Designing a nanobody against chorismate mutase

The target is a chorismate mutase from Methylobacterium, possibly a single domain of the protein. The site is a largely helical surface where acidic and basic side chains lie among small hydrophobic patches.

Target sequence: MSQIIVPQQPQDPVAGLVGAQIDALLAELHRKRAELTEQRTGLDRRGPTGDARIDRLNVELGVQISDGLATINQLIEQVETFAIDMTRDLPAA

Starting nanobody: QVQLQESGGGLVQPGGSLRLSCAASGSISSLIDLGWYRQPPGKQREWVATISRRGRAIYADSVKGRFAISRDNAKNTVYLQMNDLKPEDTAVYYCNAFLGDEDSWGQGTQVTVSS

A model of the two together, with the target as the first chain:
Amino acid sequence: MSQIIVPQQPQDPVAGLVGAQIDALLAELHRKRAELTEQRTGLDRRGPTGDARIDRLNVELGVQISDGLATINQLIEQVETFAIDMTRDLPAA
Amino acid sequence: QVQLQESGGGLVQPGGSLRLSCAASGSISSLIDLGWYRQPPGKQREWVATISRRGRAIYADSVKGRFAISRDNAKNTVYLQMNDLKPEDTAVYYCNAFLGDEDSWGQGTQVTVSS
């Protein structure tokens, strides 16, 4: 038995407007997470250069990227949790 | 360690369709975000779409409305249905699993849209 998950969309016009705003916010957050992911991948591929100043800068940059990813992930979770709670609490029509 | 394997790439005419599949193995579960990136010739790899562990699909603006991402948790597989393909969609497509602290990537599958 296939368990394919297809994204659901709200059918209530008011819920649809709020849902579209949530989707737009999540799209921006996921776009930023993907951008940071590519920066992390690129930094990891470079590895040590042998120049102490550049390598120290790359370590500092890696920390900033990791902090950004943690923040973005936390926001995504909060927005998705809000979306689930709002759907549960929102009366039909 | 998560292992990812893409399939379904090929040559297609403009306006055509393809469906990409990505099978995940190892310790992967439905608790992980899965997605697709692509690398056009001579360009940097760019994000295409993500399906969150909760099943919410998110798309880059350039593919919204033409591509549809889905996942089959029983098979640990993510799909990318690509419709109305354009020459600009020509790229190597990579599956991605986002684990928080690190990422897993597949080896890529070539999609070429050419008349």

Every structure and outcome here is computed, and none has been confirmed by experiment. Numbering runs sequentially along each chain and follows no antibody scheme. Spelled-out residues belong to the nanobody, and three-letter names to the target unless marked otherwise. Each mutant is made from and compared with the best design so far, the incumbent.

1. Aspartate 33 to glutamate in CDR1 comes with threonine 50 to histidine and alanine 57 to tyrosine in CDR2. The aspartate forms a salt bridge with Arg33, the threonine rests against His30, and the alanine has no steady contact. The prediction suggests poorer binding. Both contacts persist and the tyrosine reaches Pro7, so the contacts do not explain the decline.

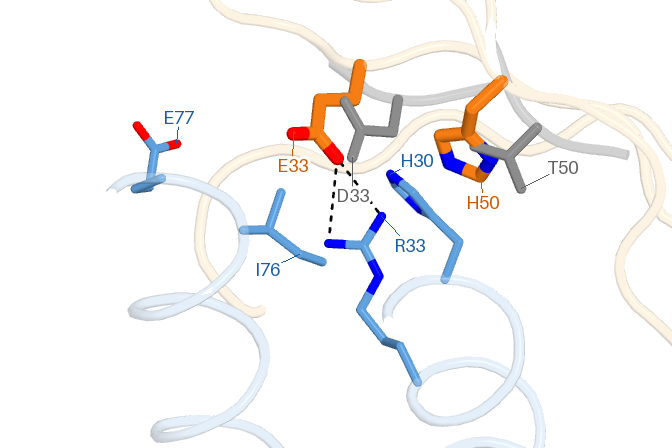
Aspartate 33 to glutamate and threonine 50 to histidine near His30 and Arg33, with old side chains gray, new ones orange and target residues blue. Here and below, any dashes link polar atoms that lie close in one sampled model; only those that persist from model to model count as bonds in the text.

2. The changes are arginine 56 to glycine in CDR2 and phenylalanine 98 to lysine in CDR3. The arginine pairs with Asp23, and the ring lies against Arg33 and Asn73. The predicted hold on the target is far looser. No reliable binding arrangement emerges. Losing a salt bridge and placing a positive charge beside Arg33 could both contribute.

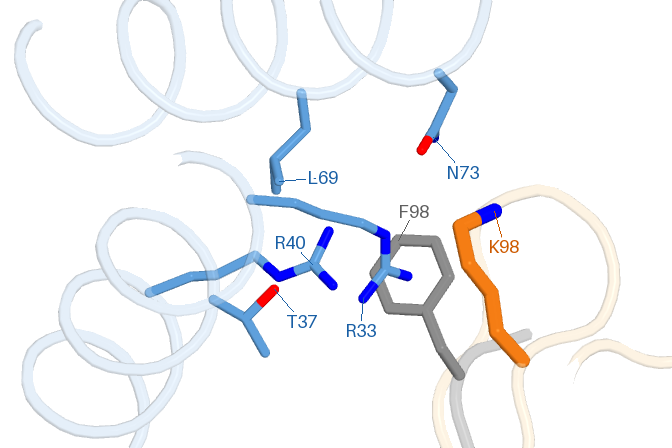
Phenylalanine 98 to lysine, with Arg33, Leu69 and Asn73.

3. Threonine 50 to serine and arginine 56 to serine shorten the side chains that meet His30 and Asp23, respectively. Modelled binding is weaker. Each serine only grazes its partner, the nanobody shifts, and its framework Arg45 loses a salt bridge to Glu38. The serines probably offer too little to replace the old contacts.

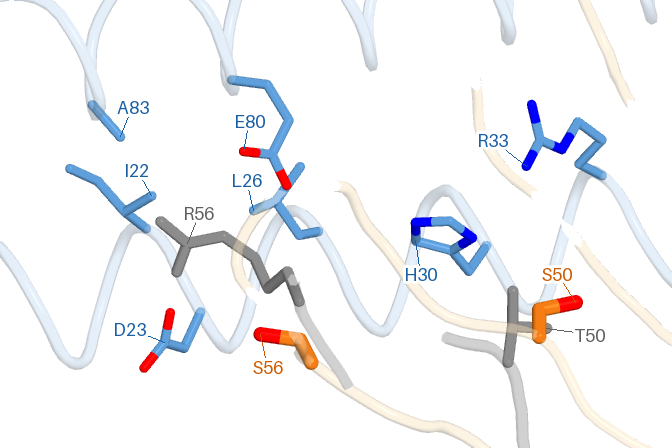
Arginine 56 to serine and threonine 50 to serine, with Asp23 and His30.

4. Alanine 57 to serine and, in CDR3, glutamate 102 to glutamine alter two residues without steady target contacts. The computed verdict is a roughly equivalent binder, and the incumbent stays. Neither new residue engages the target, which likely explains the indifference.

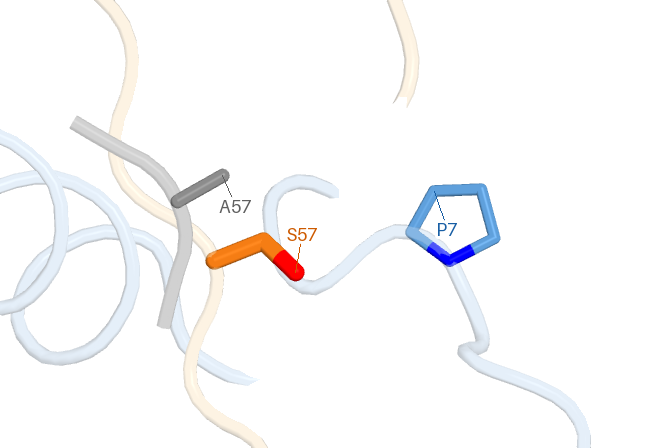
Alanine 57 to serine, with Pro7.

5. Arginine 53 to glycine and glycine 55 to lysine in CDR2 join glycine 100 to valine in CDR3. The arginine pairs with Glu77, glycine 55 has no steady partner, and glycine 100 brushes Asn73. Modelling suggests much poorer binding. The nanobody cannot be placed with confidence. Removing the Glu77 salt bridge is a plausible cause, though replacing either glycine might also strain its loop.

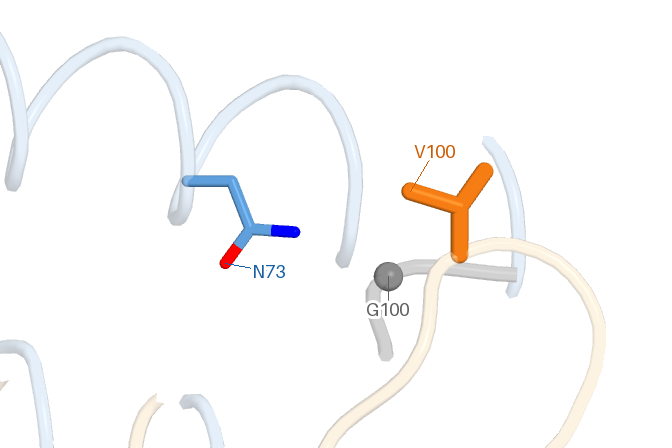
Glycine 100 to valine near Asn73, with the mutant laid onto the incumbent's pose.

6. This mutant combines alanine 57 to leucine with aspartate 103 to glutamate in CDR3. Only the aspartate has a steady partner, Arg40. The expected hold is tighter, and this becomes the incumbent. Glutamate keeps the salt bridge and also meets Thr37, while in a shifted pose aspartate 101 settles against Ala70. The longer acid may fit better, but the leucine, despite lacking a steady contact, could help indirectly.

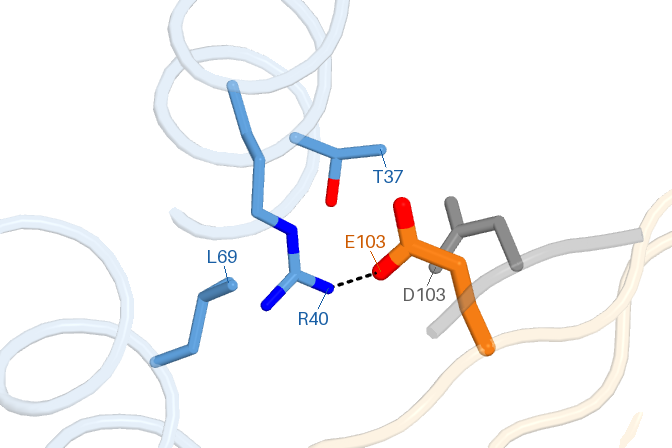
Aspartate 103 to glutamate, with Thr37 and Arg40.

7. Arginine 56 to lysine alters the partner of Asp23, and glutamate 103 to serine that of Thr37 and Arg40. Predicted binding is far weaker. There is no trustworthy pose to inspect. Serine cannot supply a charge for Arg40, and lysine may not reproduce arginine's geometry, but the two effects cannot be separated.

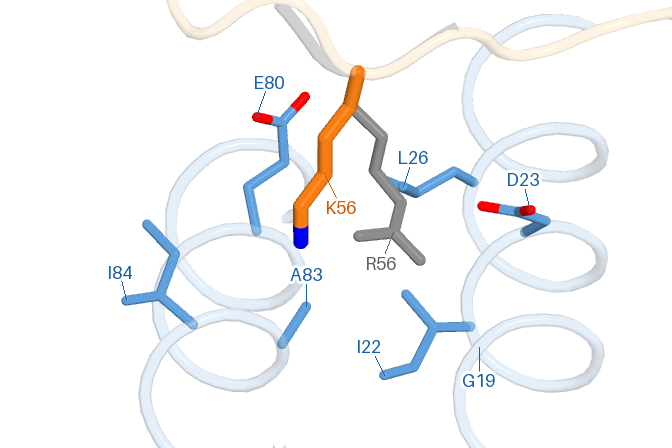
Arginine 56 to lysine near Asp23 and Leu26, with the mutant laid onto the incumbent's pose.

8. Tyrosine 59 to phenylalanine in CDR2 accompanies glycine 100 to isoleucine and aspartate 101 to asparagine in CDR3. The tyrosine grazes Ala27, the glycine backbone hydrogen-bonds to Asn73, and the aspartate touches Ala70 while its backbone bonds to Arg40. The mutant is predicted to bind about equally well and is not kept. Isoleucine retains the backbone bond and lies against Asn73 and Gln74, but the asparagine hardly reaches Ala70 and glutamate 103 leaves Thr37. Gains and losses may cancel.

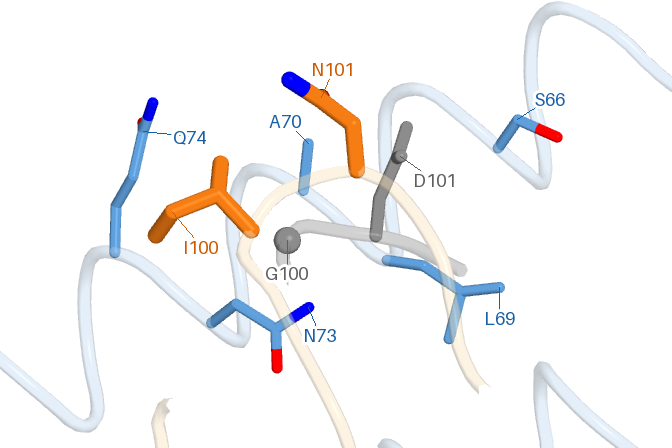
Glycine 100 to isoleucine and aspartate 101 to asparagine, with Ala70, Asn73 and Gln74.

9. Next come leucine 57 to asparagine, isoleucine 58 to valine and glycine 100 to asparagine. The leucine has no steady contact, the isoleucine in CDR2 covers Leu26 and Ala27, and the glycine backbone bonds to Asn73. The calculation points to poorer binding. Valine keeps both hydrophobic partners, but position 100 loses its hydrogen bond. That loss may matter, as may valine's smaller surface.

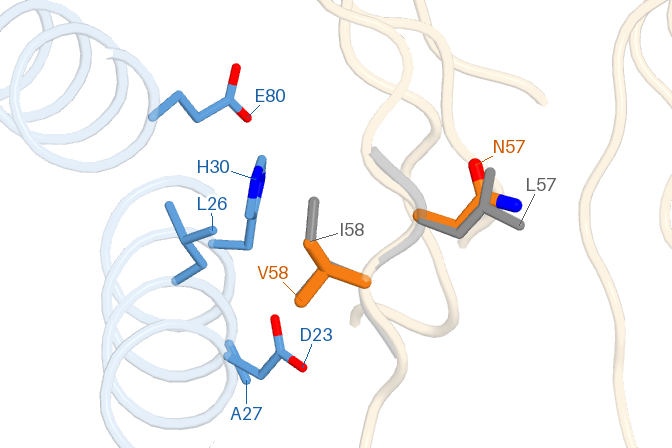
Isoleucine 58 to valine and leucine 57 to asparagine, with Leu26 and Ala27.

10. Isoleucine 58 to tyrosine changes the residue over Leu26 and Ala27, while glutamate 103 to aspartate shortens the one at Thr37 and Arg40. The modelled hold is neither clearly tighter nor looser, so the incumbent stands. In a shifted pose, tyrosine meets Leu26 and His30 and hydrogen-bonds to Glu80, while aspartate keeps only Arg40. The new bond may offset lost packing.

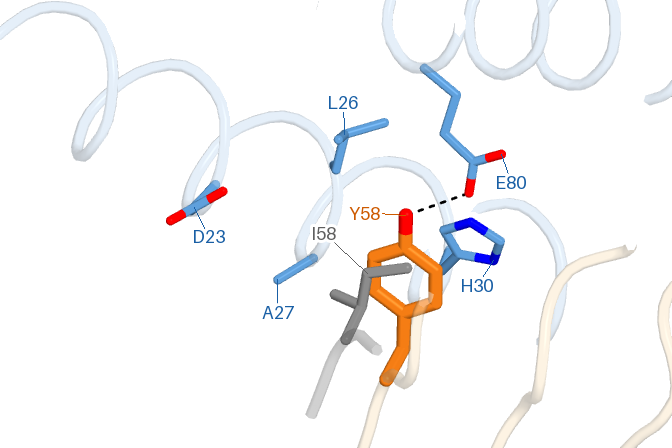
Isoleucine 58 to tyrosine, with Leu26, His30 and Glu80.

11. Leucine 31 to isoleucine in CDR1 is paired with phenylalanine 98 to tryptophan. The leucine has no steady contact, and the phenylalanine leans on Arg33. Computed binding is stronger, and both changes carry forward. Tryptophan spans Arg33 and Leu69, and nanobody Arg54 gains a salt bridge to Glu80. Since isoleucine 31 also lacks a steady contact, the broader ring is the likelier contributor, although it is not tested alone.

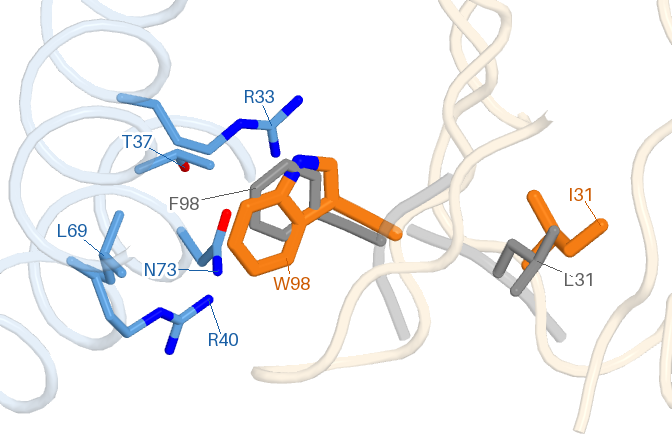
Phenylalanine 98 to tryptophan and leucine 31 to isoleucine, with Arg33 and Leu69.

12. CDR2 takes threonine 50 to asparagine, serine 52 to threonine and isoleucine 58 to phenylalanine. Threonine 50 touches His30, the serine hydrogen-bonds to Glu80, and the isoleucine covers Leu26, Ala27 and His30. The predicted verdict is an impaired binder. Phenylalanine keeps the same partners, but the pose moves and positions 50 and 52 only skim the target. Their weakened contacts with His30 and Glu80 may be responsible.

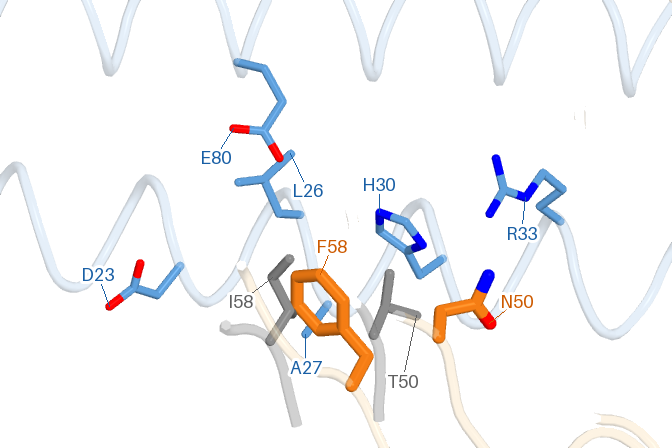
Isoleucine 58 to phenylalanine and threonine 50 to asparagine, with Leu26, Ala27 and His30.

13. This mutant has threonine 50 to aspartate, arginine 56 to alanine and aspartate 101 to asparagine. The old residues touch His30, pair with Asp23 and rest on Ala70, respectively. The prediction suggests better binding, making this the incumbent. As the pose shifts, aspartate 50 hydrogen-bonds to His30 and forms a salt bridge with Arg33. Asparagine 101 adds a hydrogen bond to Asn73, and alanine 56 still touches Asp23. The new polar contacts plausibly outweigh the arginine's lost salt bridge.

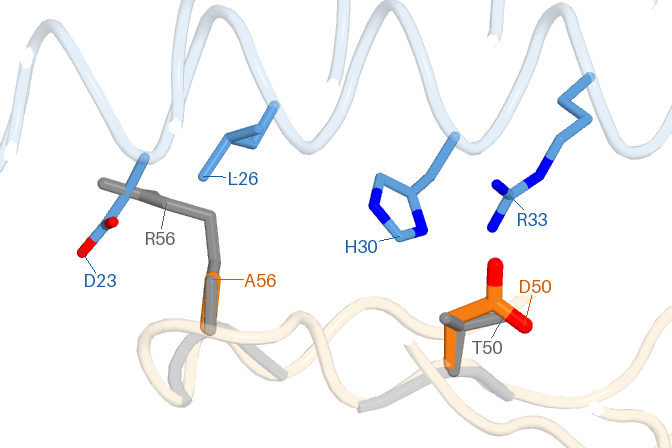
Arginine 56 to alanine and threonine 50 to aspartate near Asp23, His30 and Arg33, with the earlier nanobody laid onto the mutant's pose.

14. Aspartate 50 to threonine, tryptophan 98 to phenylalanine and asparagine 101 to aspartate restore three starting residues. The outgoing aspartate engages His30 and Arg33, the tryptophan Arg33, Leu69 and Asn73, and the asparagine Ala70 and Asn73. The expected hold is far looser. No dependable pose remains, which suggests that, with arginine 56 gone, the interface relies on this group of residues.

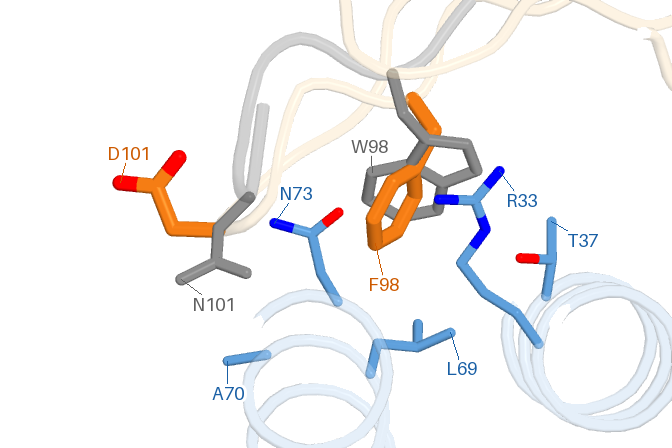
Tryptophan 98 to phenylalanine and asparagine 101 to aspartate, with Arg33, Leu69 and Asn73.

15. Tryptophan 98 to phenylalanine and asparagine 101 to aspartate now come with aspartate 50 left in place, again altering the partners of Arg33, Leu69, Ala70 and Asn73. Predicted binding is much weaker. Phenylalanine reaches only Arg33, and aspartate 101 has no steady contact. The two positions appear to matter jointly, in unknown shares. Unlike the previous mutant, this one keeps a definite pose, hinting that aspartate 50 helps seat the nanobody.

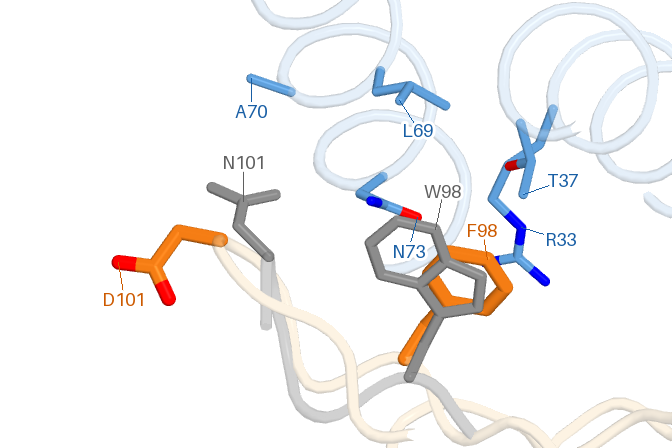
Tryptophan 98 to phenylalanine and asparagine 101 to aspartate, with Leu69, Ala70 and Asn73.

16. Isoleucine 32 to lysine in CDR1 joins asparagine 101 to glutamine. The isoleucine brushes Glu77, while the asparagine touches Ala70 and bonds to Asn73. The computed verdict is a comparable binder, and the incumbent stays. Lysine pairs with Glu77, and glutamine bonds to Asn73 and the Ala70 backbone. However, nanobody Gln44 loses its hydrogen bond to Glu38, and nanobody Arg53 and Arg54 lose theirs to Glu80, perhaps cancelling the gains.

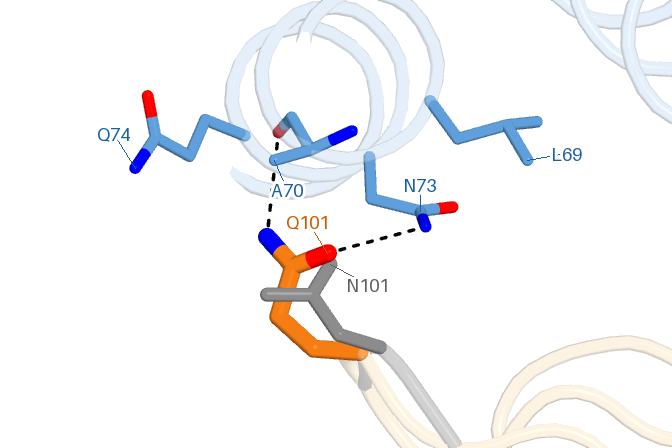
Asparagine 101 to glutamine, with Ala70 and Asn73.

The best design overall is mutant 13, predicted to bind far better than the start, with a confidently modelled interface. Its accumulated changes leave isoleucine 31, aspartate 50, alanine 56, leucine 57, tryptophan 98, asparagine 101 and glutamate 103.

Final nanobody: QVQLQESGGGLVQPGGSLRLSCAASGSISSIIDLGWYRQPPGKQREWVADISRRGALIYADSVKGRFAISRDNAKNTVYLQMNDLKPEDTAVYYCNAWLGNEESWGQGTQVTVSS

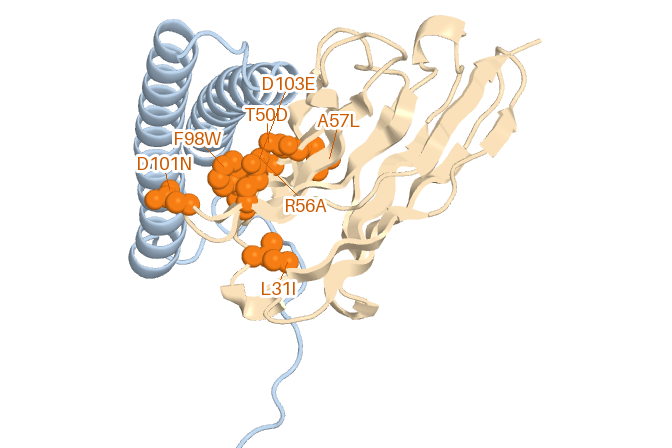
The whole final complex, with the target pale blue, the nanobody pale orange and side chains that differ from the start as orange spheres.

The predictions favor a binder that matches this site's charges locally: aspartates at nanobody positions 33 and 50 facing His30 and Arg33, an acid at 103 toward Arg40, and arginines at 53 and 54 for Glu77, Glu80 and Asp23. In CDR3 they favor tryptophan 98 across Arg33 and Leu69, together with a neutral amide at 101 and a backbone at 100 that both bond to Asn73. Isoleucine 58 supplies hydrophobic contact near Ala27 and His30, while framework tyrosine 37, tryptophan 47 and tryptophan 105 cover the helix around Ala34 and Thr37.

The predictions disfavor combinations that put lysine at 98, strip the charge from 53 or 103, or place histidine, serine or asparagine at 50. Replacing arginine 56 fares well only alongside new contacts elsewhere. An added contact is best judged against the whole interface, since a gain in one place often comes with a loss in another.